Side-chain swaps in an antibody designed against 4a-hydroxytetrahydrobiopterin dehydratase

The target is 4a-hydroxytetrahydrobiopterin dehydratase from Betaproteobacteria: MAYNVKEIEEKLSLRCNTWSYIFPSIEKKFLTSNFDASIRMANEIAKIANHLDHHPELIFRHNALIIKTHTHSASGITDKDFDLAEKIDQLLST

The starting antibody Fv, numbered sequentially along each chain, is: VH: QVQLVQSGAEVKKPGASVKVSCKAFGYTFTKRDIHWVRQAPGQGLEWVGWIMPVDGKTNYAQKFQGRVTMTRDTSISTAYMELSRLRSDDTAVYYCARFADGVLGLGIWGQGTMVTVSS VL: DIQMTQSPSSVSASVGDRVTIACRASESKNGLINWYQQRPGKAPQLLIYATDKLVSGVPSRFSGSGSGTDFTLTINSLQPEDFATYYCQTDKRKSSTFGGGTKLEIK

Predicted structure:
């Protein structure tokens, strides 16, 4: 059920407009005040990922956290990736 | 302010259909899923399903598969739930609800729509 | 669909008591659940999301905990306004289910 590139870009613009498609994943960079803040953010994301049984890549930088997701079993981007991205945005956008 | 406003009470006979509306105010309608939850008099909450207004994708509780249809009209920021082949045990208050901002749960609820099914 | 079993179905308690309400999911290893309060004639109000996070404005006497399939809502030092019905919910993308509810009554 992997989406093609046009479908991915459409869903990004409508559902997750702060996320980007960078083959093979959709991704977002969260700026953080310090590394401890990045770790706390990652712990919250881990809870969501475990709940949805869909886990992202997390890349830590001293003042940022980069989140990447794709669906390995589908070799592409599926609703699982958009669902994860939306929940992350819902929790961390305030 | 964010608000969900539902259509008025309905009285229906068994075998008929009902369509309840839920109009969204104060936010970009396509950014949040709309859930439908019902509650029969004196009973607990029962999840009916959700619709994603962005593309119209739906997911229904197994109990309602084949009888419920959820739709939306993004031009008027309105979601709909239609329940067919009504029975007396479909008598309930039907709520639409969405997640509150920054919260992973149904924090914003419509006022509810009473649907009464009686002969 | 996931089943959510709440216990007890009702509880009678006094102001100042500590009350614990249990919720068990039929599946959902490492899942998250929500807790709602409903007063008679009102729409439900979300108290706790993601198992243990309080919604802004909810009193700190409410707490949630749990893991795996077993979850609890605890009310420390029960107040008169806490007499209501409480529902747990799991909200996975493909399946969402409320528990049967627990009615908390004044003794």
């Amino acid at each position: 059920m992997a989406y093609n590139v046009k479908e991915i870009e459409e869903k990004l613009s409508l559902r997750c407009n702060t996320w980007s498609y960078i083959f093979p994943s959709i991704e977002k960079k969260f700026l953080t005040s310090n590394f401890d803040a990045s770790i706390r953010m990652a712990n919250e994301i881990a809870k969501i990922a475990n709940h949805l049984d869909h886990h992202p890549e997390l890349i830590f930088r001293h003042n940022a956290l980069i989140i990447k997701t794709h669906t390995h079993s589908a070799s592409g981007i599926t609703d699982k990736d958009f669902d994860l991205a939306e929940k992350i945005d819902q929790l961390l956008s305030t | 302010q964010v608000q969900l406003v539902q259509s008025g009470a309905e009285v229906k006979k068994p075998g008929a259909s009902v369509k309840v509306s839920c109009k969204a105010f104060g936010y970009t309608f396509t950014k949040r899923d709309i859930h439908w939850v019902r509650q029969a008099p004196g009973q607990g909450l029962e999840w009916v399903g959700w619709i994603m207004p962005v593309d119209g994708k739906t997911n229904y509780a197994q109990k309602f598969q084949g009888r419920v249809t959820m739709t939306r009209d993004t031009s008027i920021s309105t979601a709909y739930m239609e329940l067919s082949r009504l029975r007396s045990d479909d008598t309930a208050v039907y709520y639409c609800a969405r997640f509150a901002d920054g919260v992973l749960g149904l924090g914003i609820w419509g006022q509810g729509t009473m649907v009464t099914v009686s002969s | 669909d996931i089943q959510m079993t709440q216990s007890p179905s009702s509880v009678s308690a006094s102001v100042g008591d500590r009350v614990t309400i249990a919720c068990r999911a039929s599946e959902s290893k490492n899942g998250l659940i929500n807790w709602y309060q409903q007063r008679p004639g009102k729409a439900p109000q979300l108290l706790i999301y993601a198992t243990d996070k309080l919604v802004s404005g909810v009193p700190s006497r409410f707490s949630g905990s749990g893991s795996g399939t077993d979850f609890t809502l605890t009310i420390n030092s029960l107040q008169p306004e806490d007499f209501a019905t409480y529902y747990c919910q799991t909200d996975k993308r493909k399946s969402s289910t409320f528990g049967g509810g627990t009615k908390l009554e004044i003794k």

Every structure and binding outcome here comes from computation, and none has been measured.

Does swapping heavy-chain aspartate 55 to tyrosine improve on the starting design? Asp55, in CDR-H2, forms a salt bridge with target Lys11. No, the variant is predicted to bind more weakly. It has no reliable modelled pose, but a neutral ring cannot replace a charge pair, which may account for the loss. The starting design remains the parent sequence, the best so far and the base for the next step.

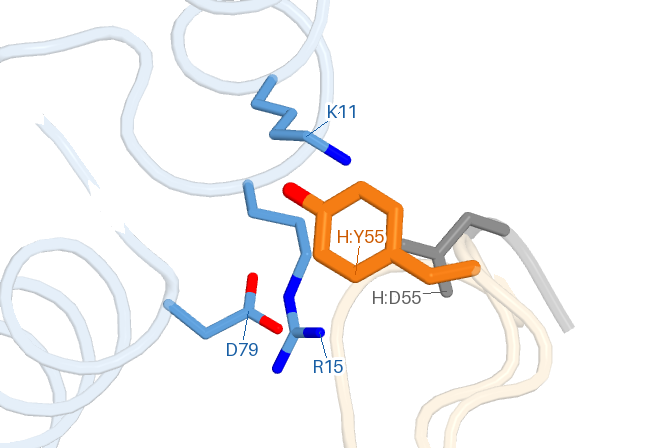
Heavy-chain aspartate 55 to tyrosine, with the old side chain in gray, the new one in orange, and target Lys11, Arg15 and Asp79 in blue. Only one of the repeated predictions is pictured each time, with dashes for its possible hydrogen bonds; the text goes by what most predictions agree on, which may be fewer bonds.

What would you expect from heavy-chain methionine 52 to phenylalanine together with aspartate 55 to serine? Met52 rests against target Arg15, while Asp55 pairs with target Lys11. Expect much weaker binding. The variant cannot be placed with confidence. A rigid ring may fit poorly where methionine could bend, and serine gives up the negative charge, but the two effects cannot be separated.

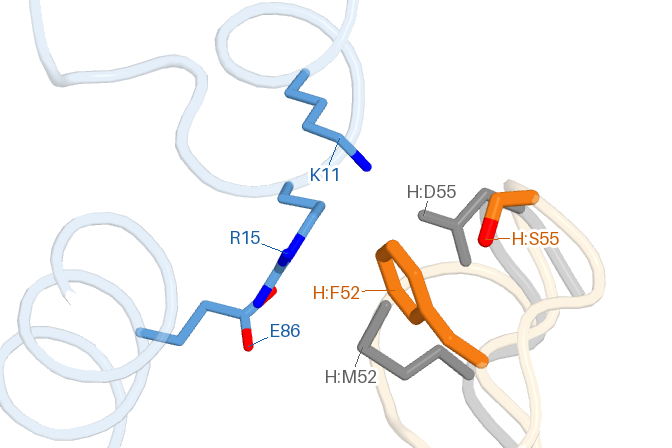
Heavy-chain methionine 52 to phenylalanine and aspartate 55 to serine, overlaid on the parent's pose near target Lys11, Arg15 and Glu86.

Suppose we swap light-chain aspartate 91 to histidine. Is that an upgrade? This CDR-L3 aspartate only grazes target His51. No, it is a large predicted downgrade, with no dependable pose. So faint a contact does not explain the loss, though the small acid may suit the surrounding positive charges or help shape its loop.

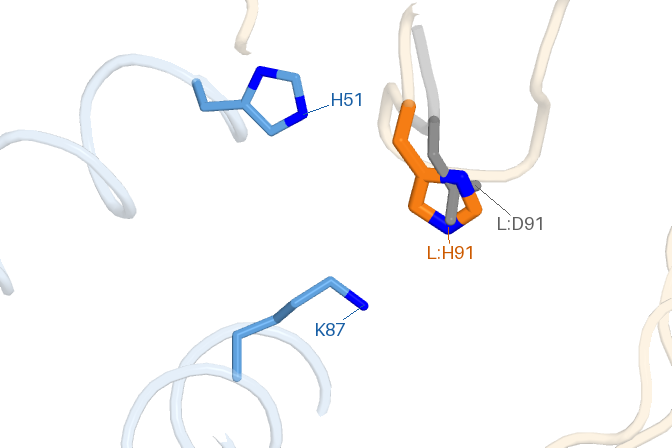
Light-chain aspartate 91 to histidine, overlaid on the parent's pose near target His51 and Lys87.

Is heavy-chain valine 54 to aspartate a gain, a loss or a wash? Val54, in CDR-H2, lies against target Leu14 and Arg15. It is a large computed loss, and the binding mode becomes uncertain. An acid beside an arginine sounds attractive, but this spot probably needs nonpolar contact with the leucine and the arginine's carbon stem.

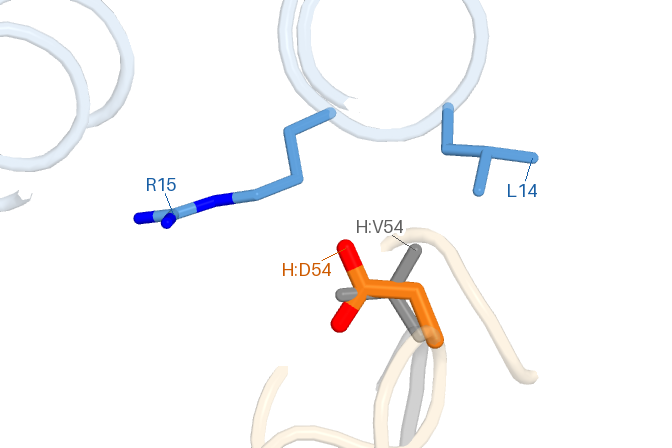
Heavy-chain valine 54 to aspartate, overlaid on the parent's pose near target Leu14 and Arg15.

Does heavy-chain lysine 57 to arginine outperform the parent sequence? Lys57, also in CDR-H2, makes a salt bridge with target Asp79. No, it is predicted to underperform badly, and no trustworthy pose emerges. Arginine keeps the charge, so that salt bridge offers no clear explanation. A bulkier positive group may be unwelcome here.

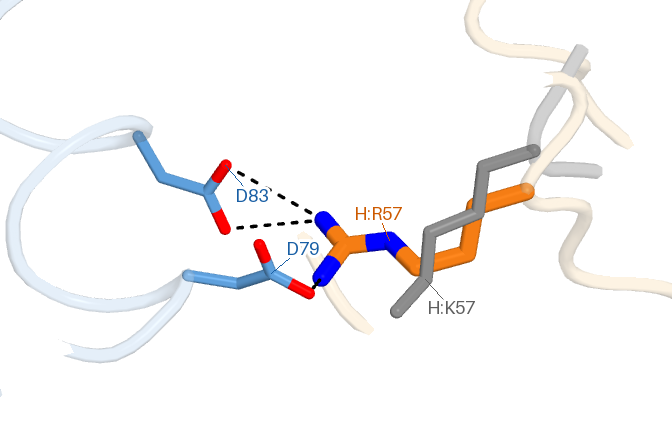
Heavy-chain lysine 57 to arginine, with target Asp79 and Asp83.

What should happen with light-chain lysine 92 to valine? Lys92, in CDR-L3, leans on target His51. Expect a steep drop in binding. The modelled complex is too uncertain to read, but short, branched valine plausibly cannot reach the ring the way lysine's long carbon chain does.

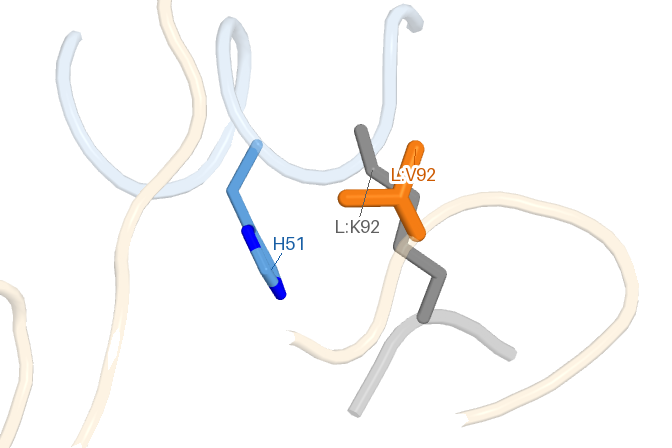
Light-chain lysine 92 to valine, with target His51.

Would heavy-chain phenylalanine 99 to leucine be an upgrade? Phe99, in CDR-H3, sits against target Lys87. No, the prediction is more of a wash. Leu99 touches target Gln90 instead, while heavy-chain Leu104 loses its packing with target Ile48, and light-chain Arg93 its packing with target Asp83. The aromatic ring seems dispensable, but the swap offers no advantage and Phe99 stays.

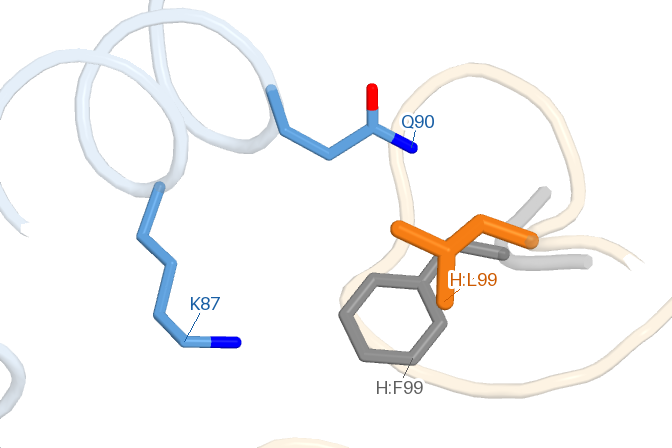
Heavy-chain phenylalanine 99 to leucine, with target Lys87 and Gln90.

Take heavy-chain valine 54 to methionine plus alanine 100 to leucine: gain, loss or wash? Val54 contacts target Leu14 and Arg15, while Ala100, in CDR-H3, has no consistent partner on the target. The result is a large predicted loss, without a convincing pose. Both swaps add bulk, so crowding is plausible, though either could be responsible.

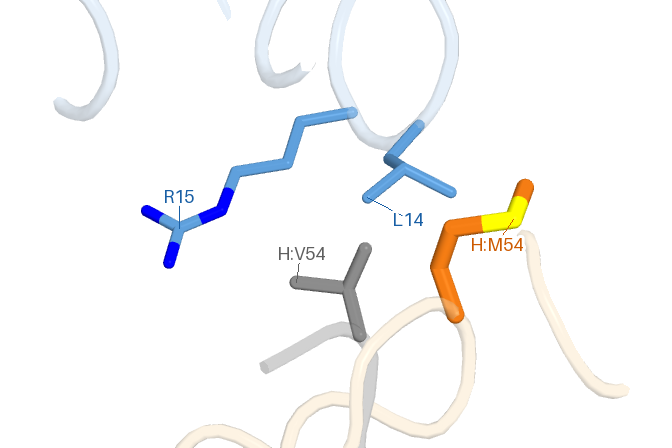
Heavy-chain valine 54 to methionine, with target Leu14 and Arg15.

Does heavy-chain aspartate 33 to lysine beat the parent sequence? Asp33, in CDR-H1, sits close to another negative charge, target Glu86. Yes, it is predicted to bind far better. Lys33 only brushes Glu86, so the benefit probably comes more from removing repulsion than from a new bond at this position. Elsewhere, light-chain Lys92 gains a hydrogen bond to target His51, and light-chain Arg93 settles against target Leu52. This variant becomes the parent sequence.

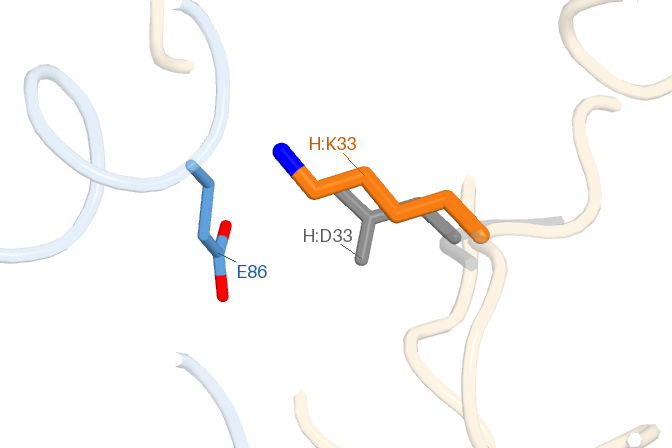
Heavy-chain aspartate 33 to lysine, with target Glu86.

What would you expect from light-chain leucine 32 to asparagine? Leu32, in CDR-L1, nestles against target Lys47 and His51 and makes a backbone hydrogen bond to that histidine. Expect much weaker binding. No pose is well supported. Those target residues lie one helical turn apart, and a polar amide is likely a poor replacement for the hydrocarbon that spans them.

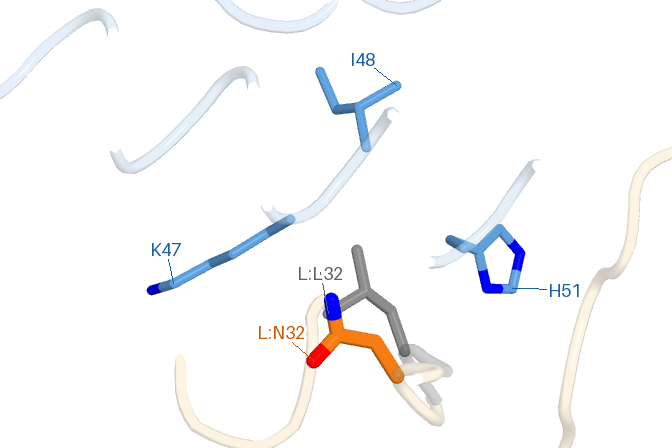
Light-chain leucine 32 to asparagine, with target Lys47, Ile48 and His51.

Suppose the swap is light-chain leucine 32 to glutamine, starting from the same contacts with target Lys47 and His51. Is that an upgrade? No, it is a large computed downgrade. Gln32 keeps those contacts, and light-chain Lys94 gains a salt bridge with target Asp79. However, light-chain Lys92 loses its hydrogen bonding to target His51, and light-chain Arg93 comes away from target Leu52. A polar group may occupy the site yet unsettle the neighboring loop.

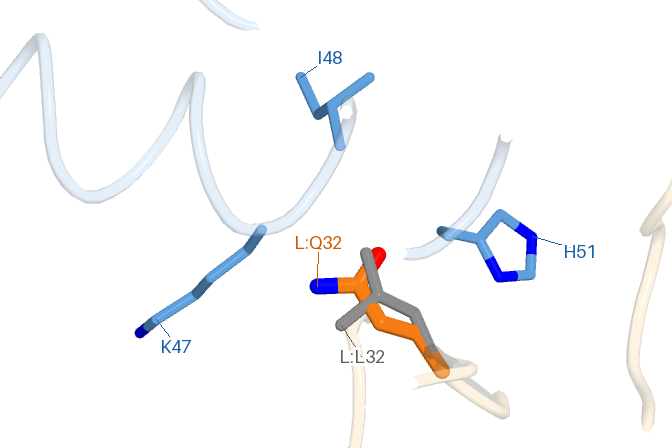
Light-chain leucine 32 to glutamine, with target Lys47, Ile48 and His51.

Is heavy-chain valine 103 to serine, with light-chain glycine 31 to leucine, a gain, a loss or a wash? Val103, in CDR-H3, makes a backbone hydrogen bond to target Gln90, and Gly31, in CDR-L1, skims target His51. It is a predicted wash. Both contacts survive, although light-chain Lys92 loses a hydrogen bond to target His51 and light-chain Arg93 leaves target Leu52. A backbone bond needs no particular side chain, which may explain the tolerance at 103. Neither swap is kept.

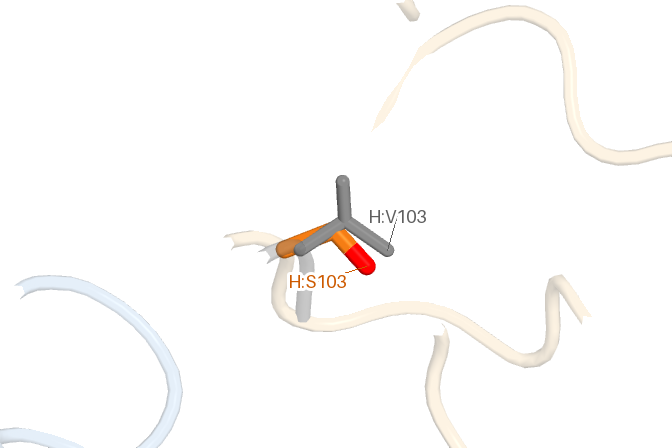
Heavy-chain valine 103 to serine, with no target residue near enough to draw.

Does heavy-chain lysine 57 to valine, with light-chain glycine 31 to serine, outperform the parent sequence? Lys57 pairs with target Asp79, and Gly31 lightly touches target His51. Yes, predicted binding improves. Val57 has no lasting target contact, Ser31 still only grazes His51, and light-chain Arg93 loses its contact with target Leu52, so the contacts do not explain the gain. A positive charge near target Lys11 and Arg15 may cost more than its salt bridge earns, but this step isolates neither swap. Both carry forward.

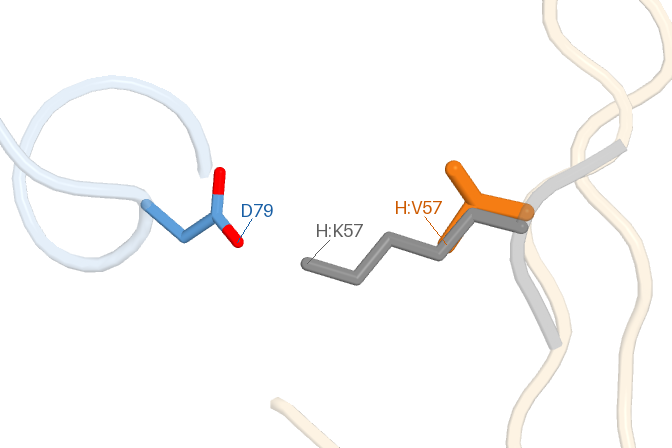
Heavy-chain lysine 57 to valine, with target Asp79.

What should follow from light-chain leucine 32 to tyrosine? The leucine still lies against target Lys47 and His51, with its backbone bond to the latter. Expect weaker binding. Tyr32 preserves these contacts, while light-chain Tyr49 reaches target Leu91 and light-chain Asp52 pairs with target Lys47, so added contacts are no guide here. Taken with asparagine and glutamine, the result suggests that both leucine's size and its nonpolar character matter.

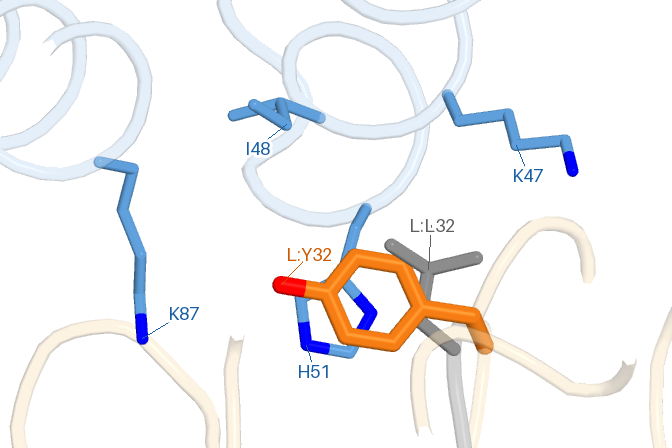
Light-chain leucine 32 to tyrosine, with target Lys47, Ile48, His51 and Lys87.

Would heavy-chain valine 57 to glutamate be an upgrade? Val57 has no regular contact with the target. Yes, it is a predicted upgrade. Glu57 forms salt bridges with target Lys11 and Arg15, despite lying near target Asp79. Heavy-chain Met52 regains contact with target Arg15, and heavy-chain Lys33 now pairs with target Glu86, though it also approaches Arg15. Light-chain Arg93 loses its packing and salt bridge with target Asp83. The new charge pairs apparently outweigh these costs, and Glu57 joins the parent sequence.

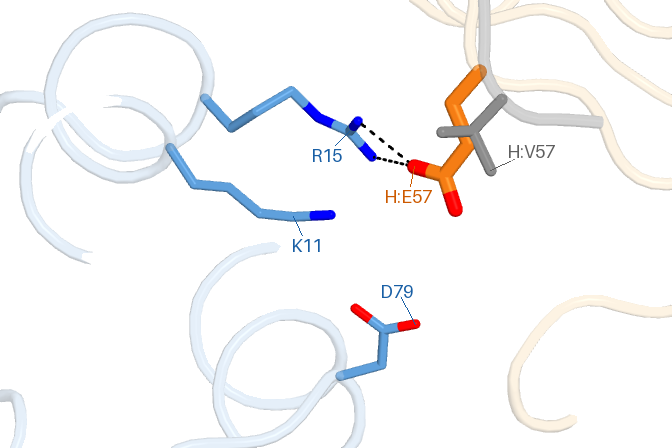
Heavy-chain valine 57 to glutamate, with target Lys11, Arg15 and Asp79.

On this parent sequence, is heavy-chain aspartate 55 to tyrosine a gain, a loss or a wash? Asp55 now rests on target Arg15 and forms a salt bridge with it. The swap is a large predicted loss. Tyr55 spreads over target Lys11, Leu14 and Arg15, but heavy-chain Glu57 loses its bridge to Lys11 and heavy-chain Met52 leaves Arg15. Light-chain Arg93 recovers target Asp83 and light-chain Tyr49 meets target Leu91, evidently without compensating. The ring probably disrupts a charge network that packing cannot replace.

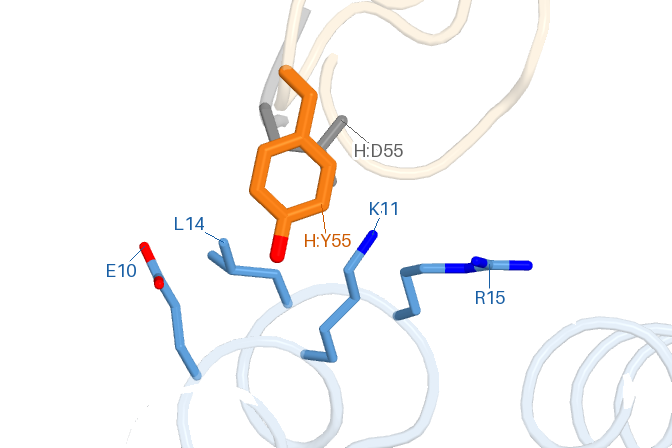
Heavy-chain aspartate 55 to tyrosine, with target Glu10, Lys11, Leu14 and Arg15.

The best design overall carries heavy-chain aspartate 33 to lysine, heavy-chain lysine 57 to glutamate (by way of valine) and light-chain glycine 31 to serine. It is predicted to bind far better than the start, with a confidently modelled interface.

Its sequence is: VH: QVQLVQSGAEVKKPGASVKVSCKAFGYTFTKRKIHWVRQAPGQGLEWVGWIMPVDGETNYAQKFQGRVTMTRDTSISTAYMELSRLRSDDTAVYYCARFADGVLGLGIWGQGTMVTVSS VL: DIQMTQSPSSVSASVGDRVTIACRASESKNSLINWYQQRPGKAPQLLIYATDKLVSGVPSRFSGSGSGTDFTLTINSLQPEDFATYYCQTDKRKSSTFGGGTKLEIK

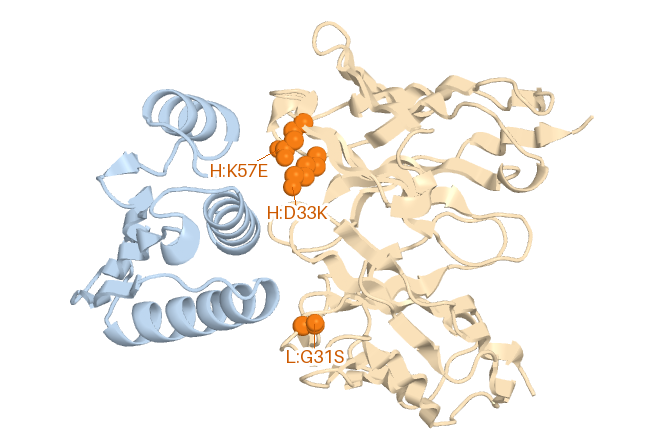
The whole final complex, with the target in pale blue, the antibody in pale orange and the side chains that differ from the start as orange spheres.

Against this target, the predictions favor heavy-chain charges matched to their surroundings: lysine at 33 opposite target Glu86, and acids at 55 and 57 facing the basic patch of target Lys11 and Arg15. They also favor modestly sized nonpolar side chains against the helices, with heavy-chain Val54 on target Leu14 and light-chain Leu32 across target Lys47 and His51. Light-chain Asp91 and Lys92 are best kept. Both contact target His51 in the final model, where Asp91 also pairs with target Lys87.

Heavy-chain Leu104, never varied here, covers target Ile48, Lys87, Gln90 and Leu91, while heavy-chain Ala100 and Val103 make backbone hydrogen bonds to Gln90. There appears to be some freedom at heavy-chain 99 and 103 and at light-chain 31. The predictions argue against an acid at heavy-chain 33 or 54, tyrosine at heavy-chain 55, arginine at heavy-chain 57, and an amide or tyrosine at light-chain 32.